Designing a minibinder for a DUF3081 domain-containing protein

The target is a DUF3081 domain-containing protein.

Target sequence: MKHTLLRIANELNELILHSDARIECQFARHNDETFTVYLLHFDDRYELCISHLSISTNYSDEEAQEIYEQMKRVIAGEELINE

Starting binder: MTKEEAIEIAKKEFGDAFKNSARVALKKSPNGKLILTVVTIGEKGPDLAIPQFIFEKDGDDWKLINVRYKDKDPEIREKKQKEYKKALNQ

None of these binders has been made or assayed, so all structures and binding effects are predictions.

What happens when the starting binder takes p.Ile50Val and p.Gln52Asn? Both sit in strand 3, with contacts unknown because the starting design has no reliable pose. The pair is predicted to impair binding. The new design also lacks a reliable pose, so contacts offer no explanation, and the start remains the baseline, the best design so far.

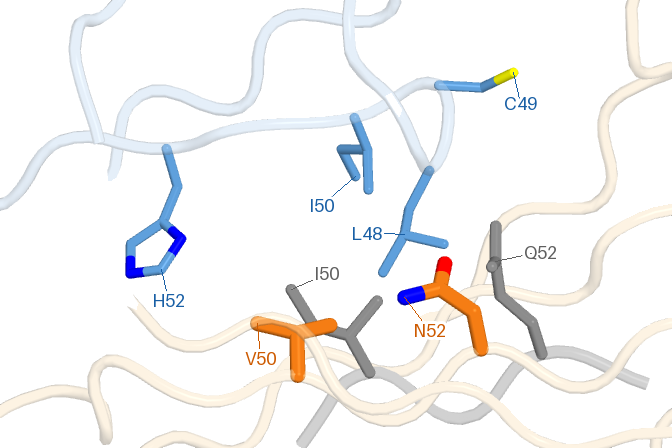
The p.Ile50Val and p.Gln52Asn sites with target Leu48, Cys49, Ile50 and His52, showing old side chains in gray, new ones in orange and target residues in blue. These views use one predicted model apiece and draw its polar contacts as dashes; the text counts only contacts that most of the models share.

What do p.Ala22Ile and p.Arg23Ser do? These strand 1 neighbors likewise have no assignable contacts. Predicted binding improves greatly, and this design becomes the baseline. Binder Ile22 makes a backbone hydrogen bond to target Gln26 and rests against Gln26 and Tyr38, while binder Ser23 hydrogen-bonds to target Glu24. A larger hydrophobic group beside a small polar one may suit these target strands, though neither substitution can be credited alone.

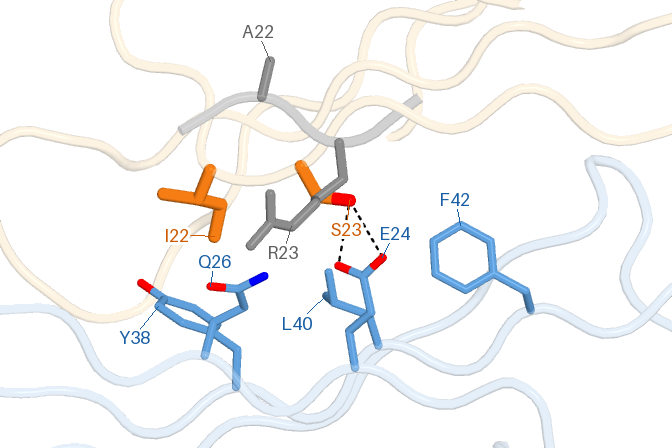
The p.Ala22Ile and p.Arg23Ser sites with target Glu24, Gln26 and Tyr38.

How does the binder respond to p.Ile22Val with p.Lys28Glu? In strand 1, Ile22 meets target Gln26 and Tyr38, while Lys28 has no lasting contact. The design is predicted to impair binding severely and is dropped. Val22 only grazes target Gln26, and Glu28 brushes target Asp44. Lost packing and repulsion between acids could both contribute.

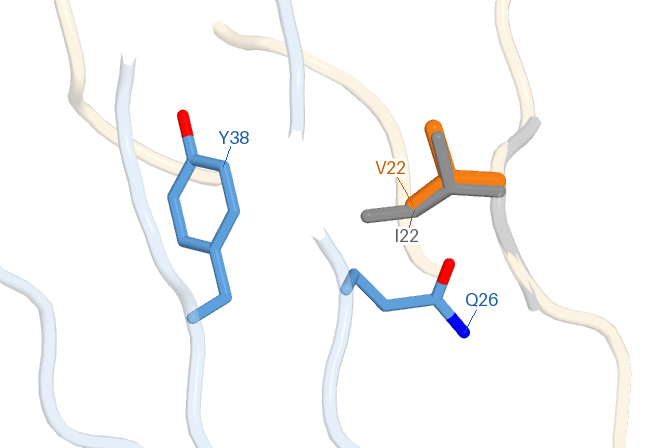
The p.Ile22Val site with target Gln26 and Tyr38.

What comes of reversing a loop charge with p.Glu43Lys? Binder Glu43 lightly touches target Asn31. Predicted binding falls sharply, so glutamate stays. Lys43 finds no steady partner, but losing so faint a contact hardly explains the size of the effect.

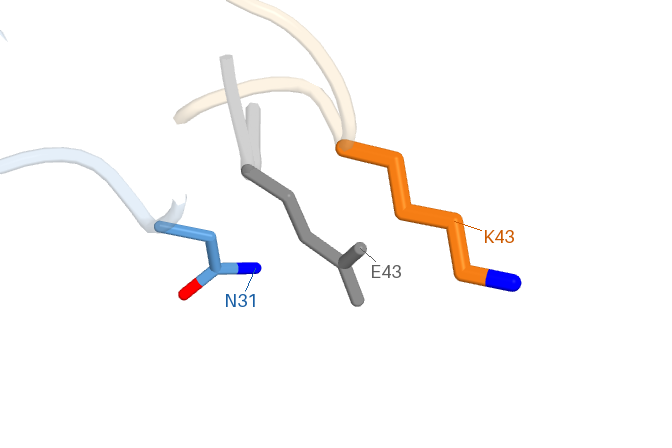
The p.Glu43Lys site with target Asn31.

What about p.Lys44Arg with p.Gln52Asp? Loop residue Lys44 has no stable contact, while Gln52 in strand 3 lies against target Leu48 and hydrogen-bonds to its backbone. The pair is predicted to impair binding greatly and is discarded. No dependable pose remains. Aspartate is shorter than glutamine and lacks its hydrogen-bond donor, which may matter, although arginine could share the blame.

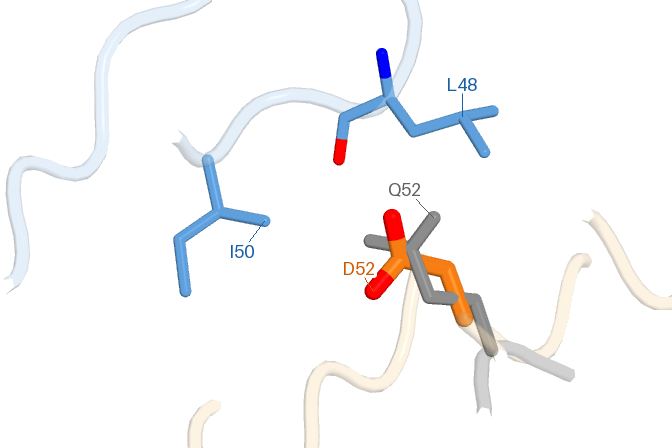
The p.Gln52Asp substitution overlaid on the baseline pose, with target Leu48 and Ile50.

How does p.Gly42Tyr fare? This binder loop glycine makes no persistent target contact. A large loss of binding is predicted, and glycine stays. The binder can no longer be placed with confidence, perhaps because the loop needs glycine's small size or backbone freedom.

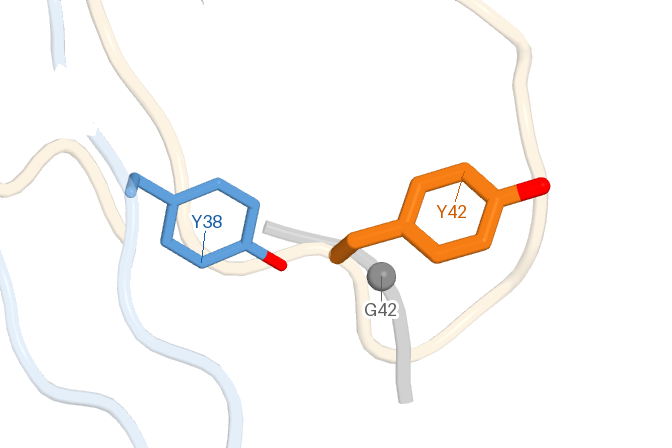
The p.Gly42Tyr substitution overlaid on the baseline pose, with target Tyr38.

What follows from p.Gly42Ala with p.Ile54Asp? Neither the loop glycine nor Ile54 in strand 3 steadily touches the target. The design is predicted to impair binding heavily and is set aside. Its pose is uncertain. Even alanine may constrain the loop, or aspartate, a poor strand former, may unsettle the binder's sheet.

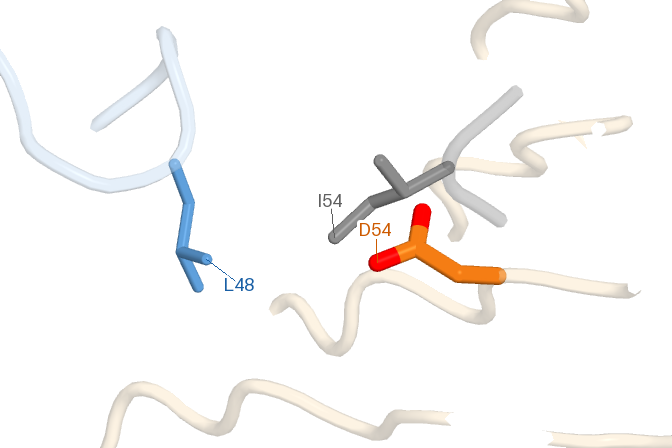
The p.Ile54Asp site with target Leu48.

What is the effect of p.Arg68Asn? Binder Arg68, in strand 4, leans on target Leu48. Modelled binding is much weaker, so arginine is retained. No reliable pose emerges, plausibly because asparagine lacks the long hydrocarbon stem that arginine can lay against a leucine.

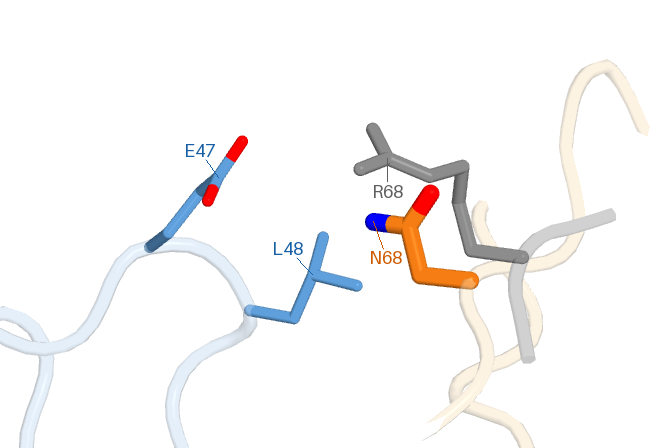
The p.Arg68Asn substitution overlaid on the baseline pose, with target Glu47 and Leu48.

How do p.Leu48Ala and p.Lys70Arg act together? Binder Leu48 in strand 3 contacts target Tyr38 and His52. Binder Lys70 in strand 4 hydrogen-bonds to the backbone of target Ile50 and forms a salt bridge with target Glu83. The pair is predicted to impair binding severely and is dropped. The pose becomes uncertain. Since arginine preserves the charge, lost leucine packing is a tempting explanation, but the two effects are not separated.

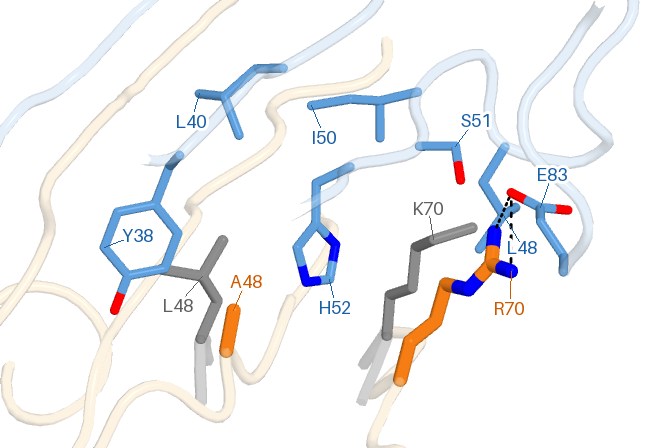
The p.Leu48Ala and p.Lys70Arg sites with target Tyr38, Ile50, His52 and Glu83.

What does p.Ser23Thr change? Ser23 in strand 1 hydrogen-bonds to target Glu24. The substitution is predicted to impair binding, and serine stays. Threonine keeps that bond and adds contact with target Leu40, so the contacts do not explain the decline.

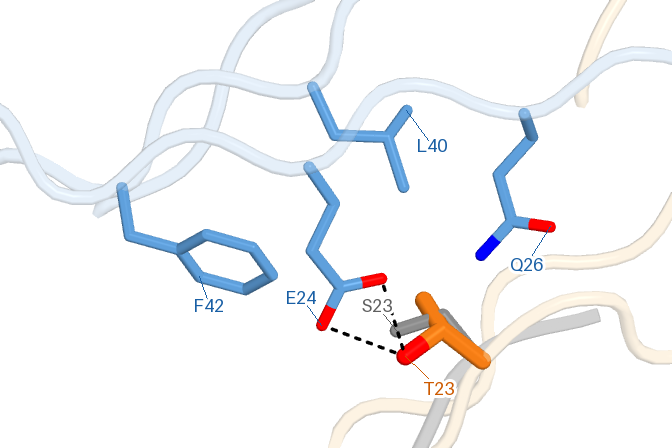
The p.Ser23Thr site with target Glu24 and Leu40.

What happens with p.Lys27Arg? Lys27 in strand 1 lies near another positive residue, target Arg22. Predicted binding drops steeply, leaving the baseline unchanged. The design has no trustworthy pose, possibly because a bulkier charged group is harder to accommodate beside the target's arginine.

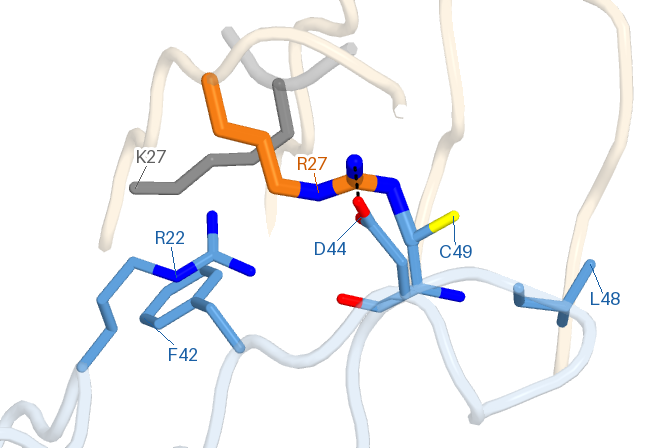
The p.Lys27Arg site with target Arg22, Phe42 and Asp44.

What results from p.Ile65Val with p.Lys70Tyr? In strand 4, Ile65 has no steady target contact, while Lys70 bonds to the target's Ile50 backbone and Glu83. The pair is predicted to improve binding, and both enter the baseline. Tyr70 gives up those polar contacts and settles against target Leu48. Elsewhere, binder Glu43 gains a hydrogen bond to target Asn31 and a backbone-to-backbone one with Asp32, and binder Gly45 gains a backbone hydrogen bond to target Thr34. Aromatic packing and a better-seated loop may outweigh the lost bonds, though each substitution's share is unknown.

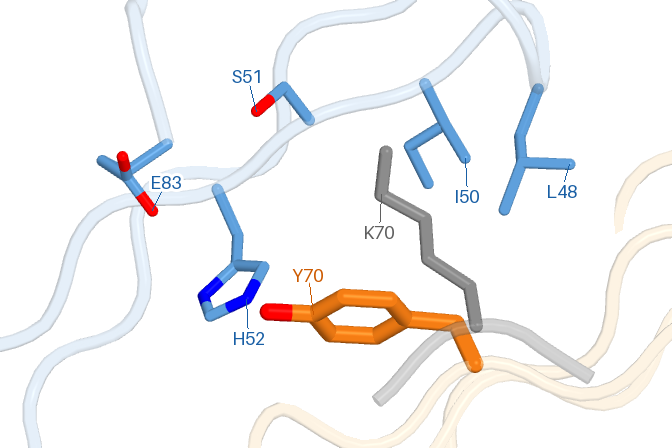
The p.Lys70Tyr site with target Leu48, Ile50, His52 and Glu83.

How does a design with p.Thr37Ile and p.Ile50Val compare? Binder Thr37 in strand 2 and binder Ile50 in strand 3 both press against the target's Ile50. Binding is predicted to suffer greatly, and neither is kept. The pose is no longer reliable; enlarging one side chain and trimming the other may spoil their shared fit.

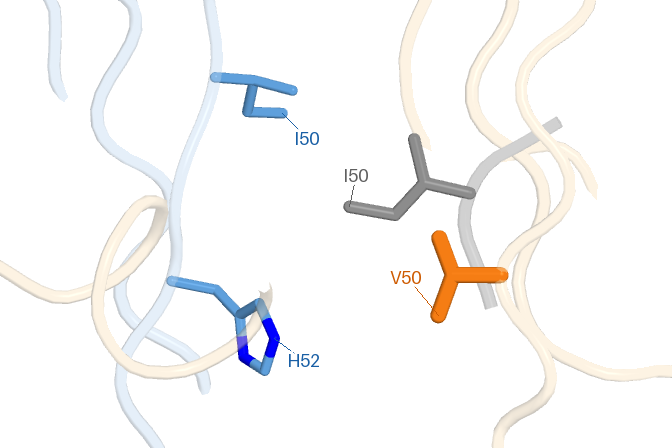
The p.Ile50Val substitution overlaid on the baseline pose, with target Ile50 and His52.

What if p.Thr37Ile is paired with p.Gln52Asn? Binder Thr37 touches target Ile50, and binder Gln52 contacts target Leu48 and bonds to its backbone. This design is predicted to impair binding strongly, so the baseline holds. No clear pose is found. Isoleucine may crowd its site, or the shorter amide may fall short of the backbone.

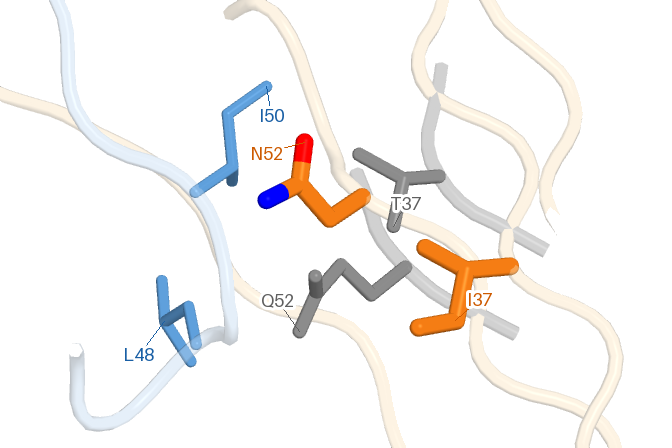
The p.Thr37Ile and p.Gln52Asn substitutions overlaid on the baseline pose, with target Leu48 and Ile50.

What comes of reversing a charge in helix 1 with p.Glu13Lys? Binder Glu13 has no lasting target contact. The substitution is predicted to improve binding and joins the baseline. Lys13 has none either, so contacts do not explain the gain; an effect on overall charge or on the helix is possible.

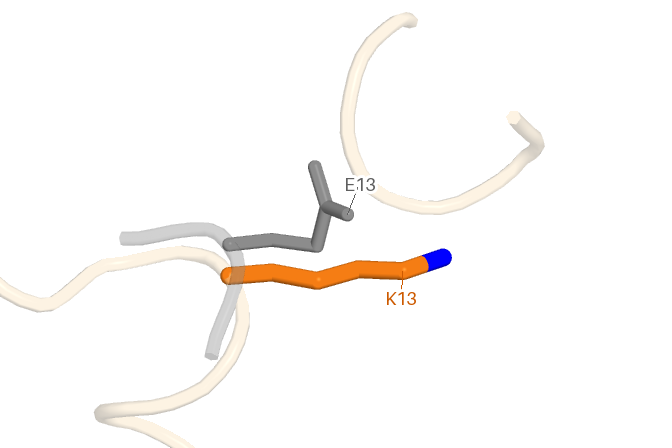
The p.Glu13Lys site, with no target residue near enough to draw.

How do p.Thr37Ile and p.Gln52Asn behave with Lys13 in place? Binder Thr37 still meets target Ile50, and binder Gln52 keeps its packing and hydrogen bond with target Leu48. The predicted loss is again large, and the pair is dropped. The pose is again uncertain, suggesting that the helix change cannot offset a poor local fit.

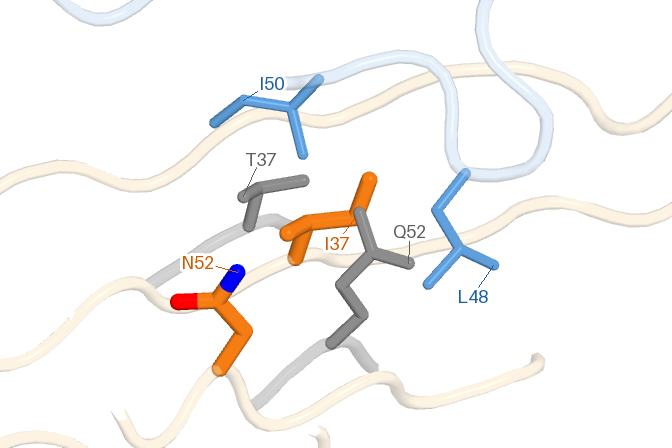
The p.Thr37Ile and p.Gln52Asn sites with target Leu48 and Ile50.

What do p.Lys44Gly and p.Gln52Asn do? Binder loop residue Lys44 now rests against target Asp32, while Gln52 engages target Leu48 as before. The design is predicted to impair binding greatly and is not kept. It yields no dependable pose. A looser loop could contribute, as could the shorter amide: every design that shortens Gln52 fares worse, but none changes it alone.

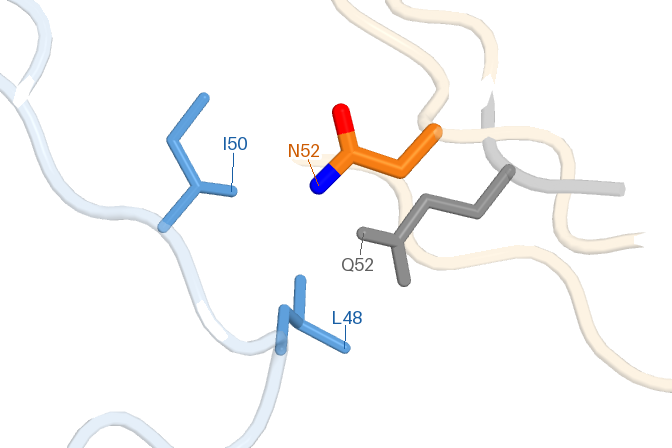
The p.Gln52Asn substitution overlaid on the baseline pose, with target Leu48 and Ile50.

Which design is best overall? It carries p.Glu13Lys, p.Ala22Ile, p.Arg23Ser, p.Ile65Val and p.Lys70Tyr. It has a confidently modelled interface and is predicted to bind far better than the start.

Final binder: MTKEEAIEIAKKKFGDAFKNSISVALKKSPNGKLILTVVTIGEKGPDLAIPQFIFEKDGDDWKLVNVRYYDKDPEIREKKQKEYKKALNQ

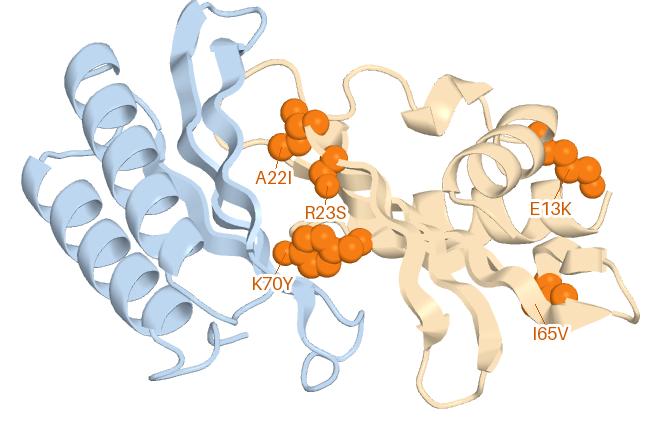
The whole final complex, with the target in pale blue, the binder in pale orange and side chains that differ from the start as orange spheres.

What does this target want from a binder? The predictions favor a sheet that offers hydrophobic packing edged by hydrogen bonds. Binder Ile22, Ile41 and Leu48 gather around target Tyr38, binder Ala25 and Val39 cover target Phe42 and Leu40, and binder Thr37 and Ile50 meet target Ile50. Target Leu48 appears to suit long or aromatic partners: binder Arg68, Tyr70 and Gln52, which also bonds to its backbone.

Among polar contacts, the predictions favor a small hydroxyl at binder position 23 for target Glu24, and lysine at 27, which in the final design forms a salt bridge with target Asp44. They also favor keeping Gly42 and Glu43 in the binder loop spanning 42 to 47, whose backbone hydrogen bonds reach target His30, Asn31, Asp32, Thr34 and Tyr38.

Single substitutions argue against threonine at binder position 23, arginine at 27, tyrosine at 42, lysine at 43 and asparagine at 68. Shortening the side chains at 22, 48, 50 or 52, or placing isoleucine at 37, also looks unfavorable, although that evidence comes only from paired substitutions.